The target was a tail protein.

Target sequence: MINYDFGDAAKALQVRLATFITDNAIDIPVKWYGGSGKFTTPDNSAWMRDTITVLDEIQDPCRWKRTEGFYTIDLFYPDDSGINSMYDTAKQLRVLFENQVFANVKCMNVENNPLPDEKPWLRLQLNINFYTEGM

Starting nanobody, numbered sequentially along the chain: QVQLQESGGGLVQAGGSLRLSCAASGSISSIDYMGWYRQAPGKEREFVAAILWNGWTGYADSVKGRFTISRDNAKNTVYLQMNSLKPEDTAVYYCAVRGGDLYGRSYWGQGTQVTVSS

Co-folded model of the target and the binder:
């Protein structure tokens, strides 16, 4: 029986983000991947969204299994005053994930993706490359 | 406005058990995260355990296998069952709750003392 899977990686990633923003009083609502579906975007304040994407599953003959993917966090900040706060939050999230190992998850580089804004918000996407291994 | 009421702390001998409870009340439409943290004298506050809206849990390495977090969604209450307690578990334990609604606010309890004697 395989003791790891995509769900274990998703669990570790979301628990890590939720714990950090709670511990540091980052009072920014999150549209959680796999959430209840009752998220309403704020009118004039920041919010964020996470997404988990699986790229590859590699299985060798000895039943060792490797899953690679991205944990993606979109930051949305008000276009009139939010840019400094957005980059401050992004810096904290980069430190939280880049080159960190926790549970069975190894996070590698974090990339900032230059994506179009979603008016009326500025948008900055962090893309966290991760992999997990186990039997 | 949210209030958190913690209970269940106390003095216990090493190897013993305690069950902490934290009930959230007030203007809460949904709860994304409920967690326990602890702070020993002279140390920084550290994460202990958390449970998400979907039932996913996480634990600090120092408590895995000894502590179990659970929640009662109907009562907006989180529990921490602490077994096989050690003197190094002595700390003030804090409950934290994060709302899943428009403001994403985090709320903290006042703390409950856990003391594990050798």
């Amino acid at each position: 029986m395989i003791n790891y899977d995509f769900g274990d990686a998703a669990k570790a990633l979301q628990v890590r983000l939720a714990t950090f923003i709670t511990d540091n009083a980052i009072d920014i609502p999150v549209k959680w991947y796999g959430g209840s579906g009752k998220f309403t975007t704020p009118d004039n304040s920041a919010w964020m969204r996470d997404t988990i994407t699986v790229l590859d599953e590699i299985q060798d003959p000895c039943r060792w299994k490797r899953t690679e993917g991205f944990y993606t966090i979109d930051l949305f900040y008000p276009d009139d005053s939010g840019i400094n706060s957005m980059y401050d939050t992004a810096k904290q999230l980069r430190v939280l994930f880049e080159n960190q190992v926790f549970a069975n998850v190894k996070c590698m580089n974090v990339e900032n993706n230059p994506l179009p804004d979603e008016k009326p918000w500025l948008r900055l996407q962090l893309n966290i490359n991760f992999y997990t291994e186990g039997m | 406005q949210v209030q958190l009421q913690e209970s269940g702390g106390g003095l216990v001998q090493a190897g013993g058990s305690l069950r902490l409870s934290c009930a959230a009340s007030g203007s809460i439409s949904s709860i994304d995260y409920m967690g326990w943290y602890r702070q020993a004298p002279g140390k920084e506050r550290e994460f202990v355990a958390a449970i998400l809206w979907n039932g996913w849990t996480g634990y600090a390495d120092s408590v895995k296998g000894r502590f179990t977090i659970s929640r009662d969604n109907a009562k907006n209450t989180v529990y921490l069952q602490m077994n096989s307690l050690k003197p190094e578990d002595t700390a003030v334990y804090y409950c934290a709750v994060r709302g899943g609604d428009l403001y994403g606010r985090s709320y903290w309890g006042q703390g409950t003392q856990v003391t594990v004697s050798s």

Everything said here about structures and binding comes from computation rather than measurement.

The first mutant, Y33R/L52I/G58Y/R98H, was predicted to be strongly affinity-reducing. The binder's Y33, in CDR1, had lain against the target helix at A18, T19 and T22 and hydrogen-bonded to T19. Its R98, in CDR3, had rested on target I21 and bonded to the backbone of I26 and I28, a reach histidine probably lacks. In CDR2, L52 had touched target Q14 and V15, and G58 had grazed V15. The mutant could not be placed reliably, and no one swap could be blamed.

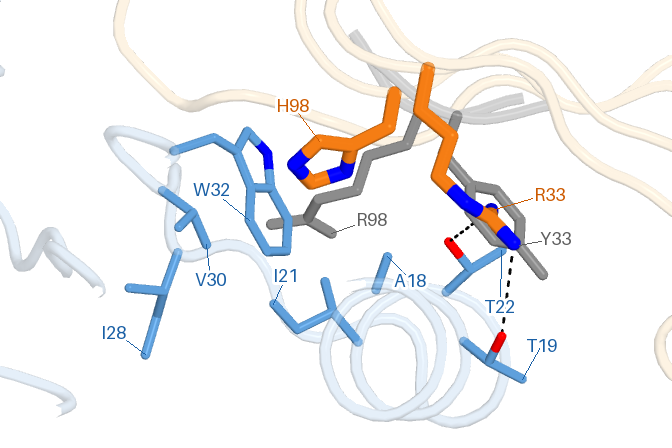
Binder swaps Y33R and R98H near target A18, T19, I21, T22 and I28, with old side chains gray, new ones orange and target residues blue. Dashes in these pictures mark polar contacts in a single prediction; the text counts only contacts that most of the models share.

The predicted effect of T57Y/S106L on binding was strongly negative. The binder's T57 had bonded through its backbone to target K11, while S106, in CDR3, had held target D27 through both backbone and side chain. No dependable pose emerged, but leucine has no hydroxyl to offer a carboxylate, and either larger residue may have crowded the interface.

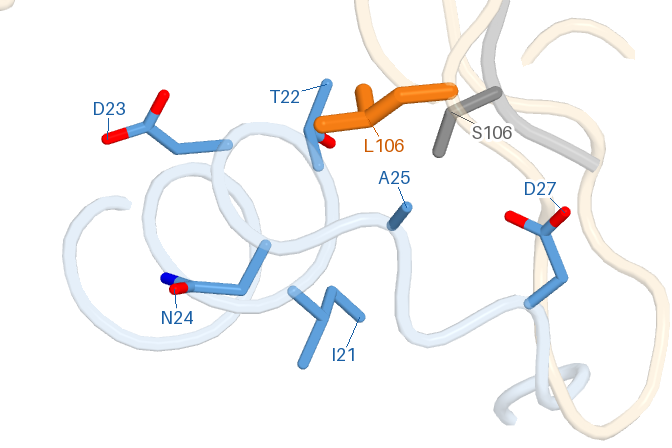
S106L overlaid on the earlier pose, near target T22, D23 and D27.

Next came Y33D/A50W/L52S/G58F, expected to bind far more weakly than the running best. Its position on the target was uncertain. The swaps removed the binder's Y33 and L52 packing against the helix, and put large rings at CDR2 positions 50 and 58, where tiny residues had skimmed target V15. Lost nonpolar surface and crowding were both plausible causes.

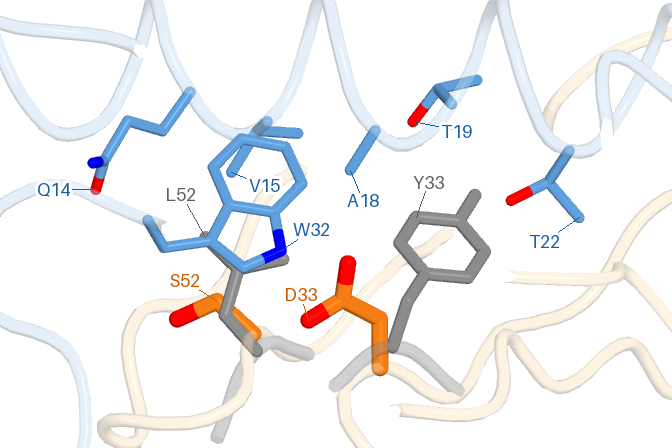
Y33D and L52S overlaid on the earlier pose, facing target Q14, V15, A18, T19 and T22.

Relative to the running best, D32E/M34G/L52I/G99L seemed in the model to favor complex formation. The binder's E32 kept aspartate's hydrogen bond and packing with target W32, and I52 covered target Q14 and V15 as leucine had. Binder positions 34 and 99 made no lasting contact before or after, and framework W108 lost its packing on target T22. The longer acid or the branched isoleucine may have fitted better, but the contacts did not explain the gain. All four swaps were carried forward.

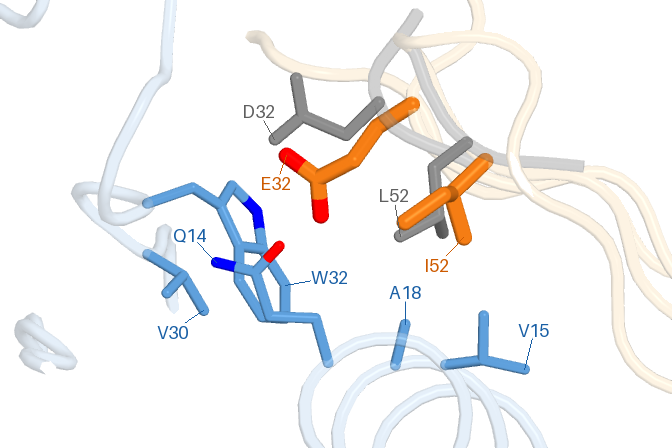
L52I and D32E with target Q14, V15, A18 and W32.

Y33H/R98E appeared to diminish predicted affinity sharply, leaving no trustworthy pose. Histidine shrank the binder's ring on the target helix. Glutamate reversed the charge at binder position 98 and could not donate hydrogen bonds to backbone carbonyls, the likely partners of arginine at target I26 and I28.

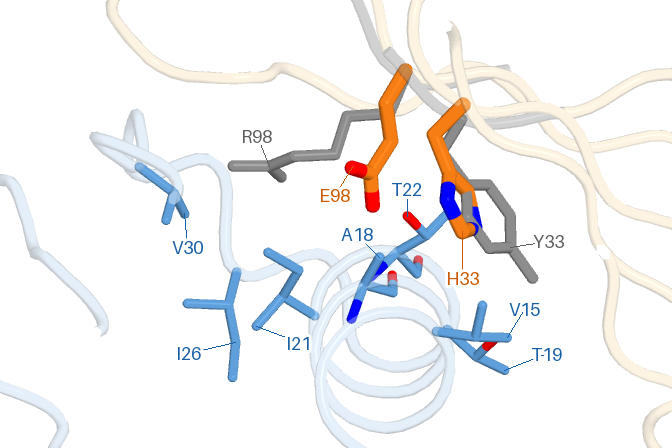
R98E and Y33H overlaid on the earlier pose, among target A18, T19, I21, T22 and I26.

The CDR3 mutant G104I/R105I was classed by prediction as strongly affinity-reducing. The binder's G104 had only brushed target D27, I28 and P29, whereas I104 packed against P29. Binder position 105 stayed at the fringe of target D27, and framework R45 lost its hydrogen bond to the backbone of target D23. The new packing evidently did not compensate, perhaps because the loop needed glycine's flexibility or benefited from a positive charge near the aspartate.

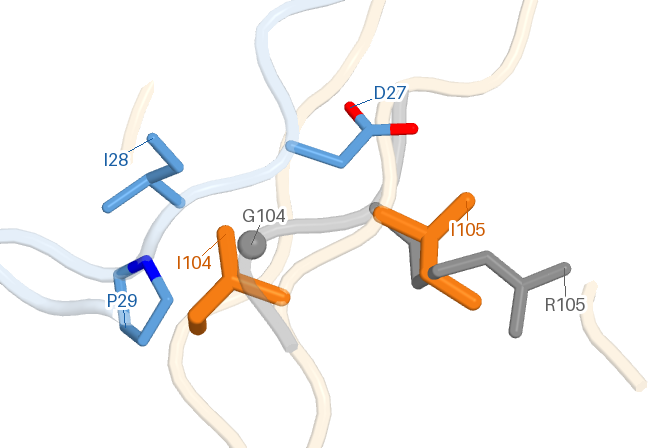
G104I and R105I beside target D27, I28 and P29.

For Y33E/R105D, the computed effect on binding was heavily negative, and no convincing complex was found. Glutamate replaced the binder's aromatic cover for target A18, T19 and T22 with a charge that would be costly to bury. Aspartate at binder position 105, which had only a glancing contact with target D27, may have added repulsion.

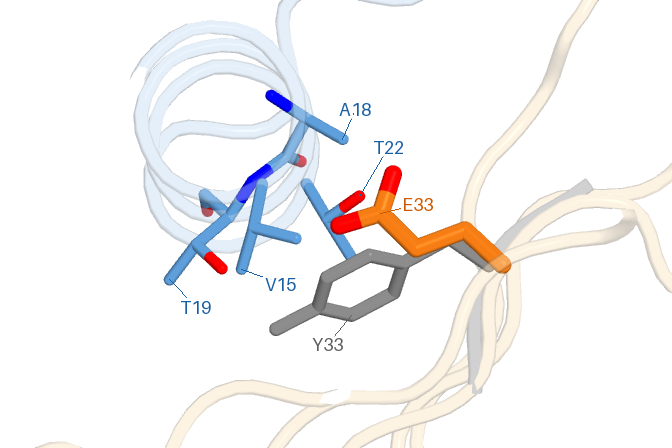
Y33E overlaid on the earlier pose, against target V15, A18, T19 and T22.

L102G/Y103R, in CDR3, was predicted to bind more strongly than the running best. The binder's L102 had packed on target T40, while G102 merely grazed P29. Binder R103 remained peripheral, like the tyrosine before it, lightly touching target D27 and P29, and binder W108 regained its packing on T22. A more flexible loop or a positive charge near the target's D27 could have helped, though no salt bridge appeared there. Both swaps joined the running best.

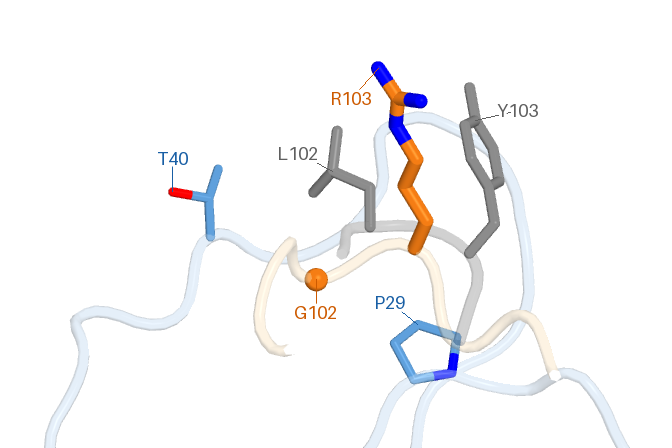
Y103R and L102G with target P29 and T40.

Against that design, W56M/R98K/G104E/R105K seemed to disfavor the modelled complex severely, and its pose was unresolved. The binder's W56, in CDR2, had lain on target A10 and K11. Lysine kept the charge at binder positions 98 and 105, but lacks the broad guanidinium with which R98 had bridged two target backbone sites. G104E also brought an acid close to target D27.

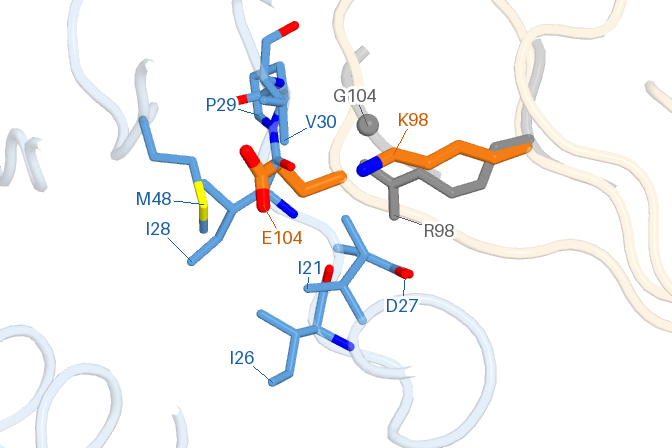
R98K and G104E overlaid on the earlier pose, along target I21, I26, D27, I28 and P29.

I52D/G58I/R103F/G104W looked set to lower predicted affinity greatly. With no reliable placement, only the old contacts offered clues. Aspartate replaced the binder's hydrophobic contact with target V15, and isoleucine added bulk beside that same valine. In CDR3, two aromatic rings arrived where arginine and glycine had skirted the target loop around D27 and P29, possibly with too little room.

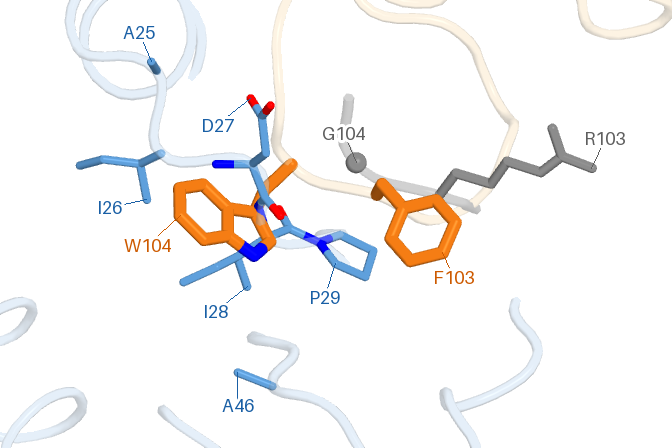
G104W and R103F overlaid on the earlier pose, beside target I26, D27, I28 and P29.

The mutant Y33L/W53V/R98K/G104N fell into the strongly affinity-reducing class in the prediction, again without a credible pose. The binder's W53, in CDR2, had spanned target Q14, W32 and G35, an area valine could hardly cover. Leucine kept binder position 33 hydrophobic but could not hydrogen-bond to target T19, and the R98 guanidinium and G104 flexibility were lost as well.

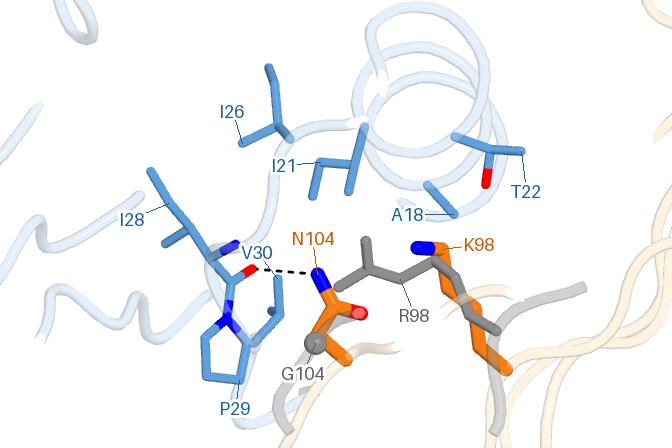
R98K and G104N near target I21, T22, I26, I28 and P29.

The modelled effect of E32S/W56S/R98V/S106T on binding was deeply negative. The swaps shortened the binder side chains that had met target W32, the A10 and K11 patch, and the I26 and I28 backbone. Threonine preserved a hydroxyl for target D27 but added a methyl where binder S106 was by then packed against T22. The pose was too uncertain to separate these effects.

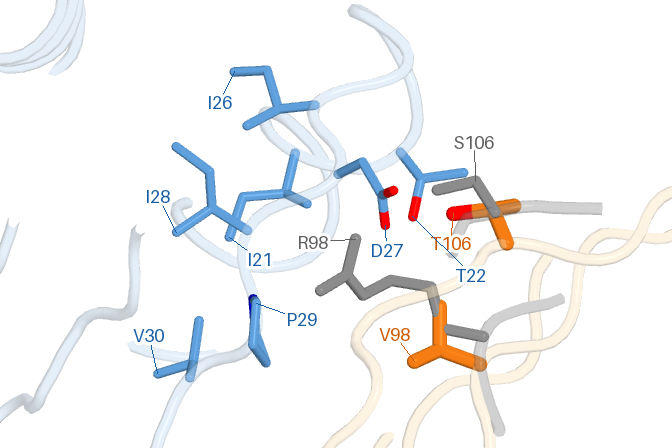
R98V and S106T with target I21, T22, I26, D27 and I28.

Y33H/T57P was computed to bind much more weakly than the running best. Yet the binder's H33 kept the packing on target A18, T19 and T22 and the bond to T19, adding bonds to T22 and the T19 backbone. Binder W53 also gained one to the backbone of target G34. On the other side, binder S106 lost its backbone bond to target D27, and P57 grazed only V15, where threonine had also grazed K11. Proline may have strained CDR2, or the smaller ring may have covered the helix less well; the contacts alone did not account for so large a fall.

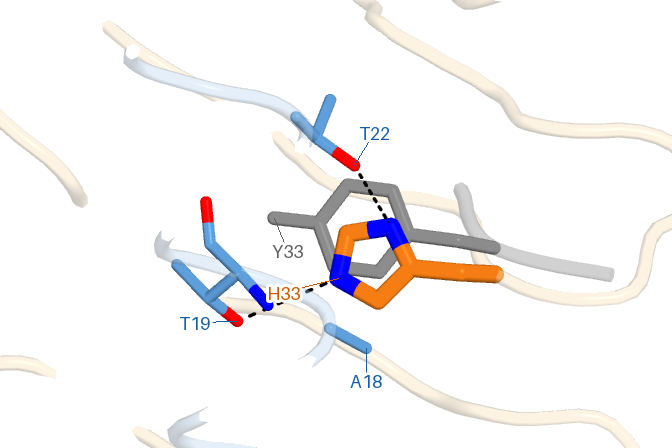
Y33H against target A18, T19 and T22.

Compared with the running best, N54D/W56G in CDR2 seemed to promote the predicted complex. The binder's N54 had scarcely reached target Q14, whereas D54 packed against K11. Binder G56 gave up tryptophan's packing on target A10 and K11 and only brushed K11 and V15. Removing the ring may have let the acid approach the lysine, an electrostatically sensible pairing, although no salt bridge was seen. The two swaps were kept together.

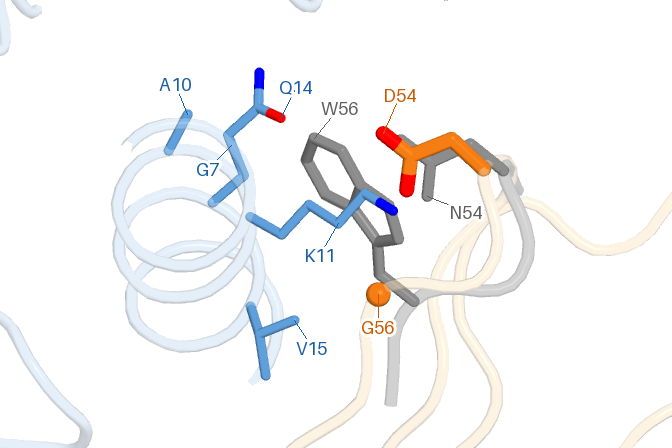
W56G and N54D near target A10, K11, Q14 and V15.

Y33R/W53F/T57V/G102S appeared to cut predicted affinity drastically, with no settled binding mode. A flexible cation replaced the binder's ring on the target helix, and phenylalanine offered less surface than tryptophan to target Q14, W32 and G35. Binder T57 and G102 had made only slight contact, with target V15 and P29 respectively, so the aromatic swaps were the likelier suspects.

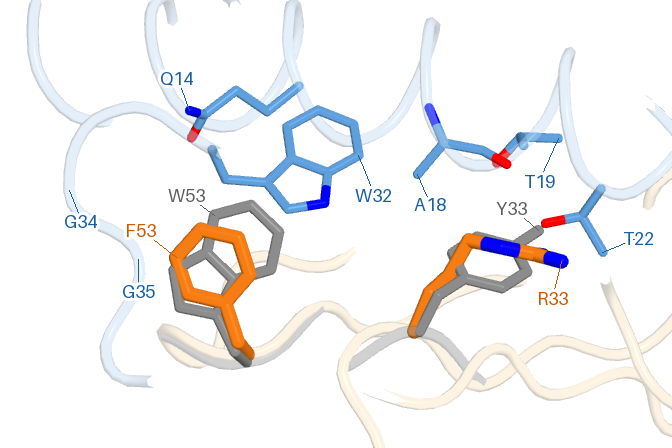
W53F and Y33R overlaid on the earlier pose, with target Q14, A18, T19, T22, W32 and G35.

I52V/G56T was predicted to be affinity-reducing, by a clear but not large margin. The binder's V52 still packed on target V15, T56 now pressed against K11 and V15, and framework W108 picked up D23. However, binder D54 lost its contact with target K11. Threonine may have displaced the aspartate, or the shorter valine may have fitted less snugly.

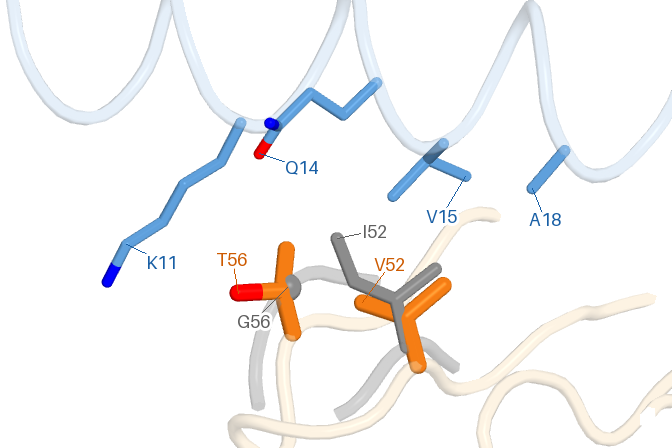
I52V and G56T facing target K11, Q14, V15 and A18.

The best design overall therefore carried D32E/M34G/L52I/N54D/W56G/G99L/L102G/Y103R. It had a confidently modelled interface and was predicted to bind far better than the starting nanobody.

Final sequence: QVQLQESGGGLVQAGGSLRLSCAASGSISSIEYGGWYRQAPGKEREFVAAIIWDGGTGYADSVKGRFTISRDNAKNTVYLQMNSLKPEDTAVYYCAVRLGDGRGRSYWGQGTQVTVSS

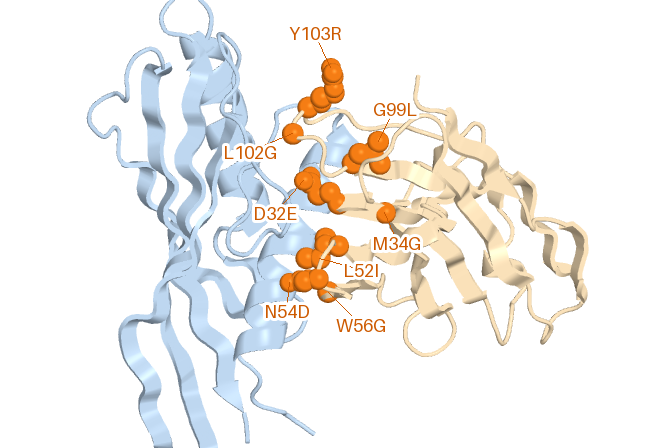
The final complex, with the target pale blue, the binder pale orange and side chains that differ from the start as orange spheres.

The predictions favored a binder that covered the target's helix and hydrogen-bonded to the loop after it. They favored tyrosine at binder position 33 over target A18, T19 and T22, arginine at 98 for the I26 and I28 backbone, serine at 106 for D27, and tryptophan at 53 across Q14, W32 and G35. Every mutant that altered one of these fared much worse, though always alongside other swaps. The binder's framework contributed too, with Y37 and F47 at target T19, R45 salt-bridged to D23, and W108 on T22.

Around that core, the models preferred an acid at binder position 32 against target W32, isoleucine at 52 on V15, aspartate at 54 with glycine at 56 beside K11, and glycine and arginine at 102 and 103 near P29 and D27. They argued against charge at binder position 33, polar residues at 52, bulk at 50, 58 or 104, and new acids near target D27. Extra contacts were no guarantee of better predicted binding, particularly when an existing one was lost elsewhere.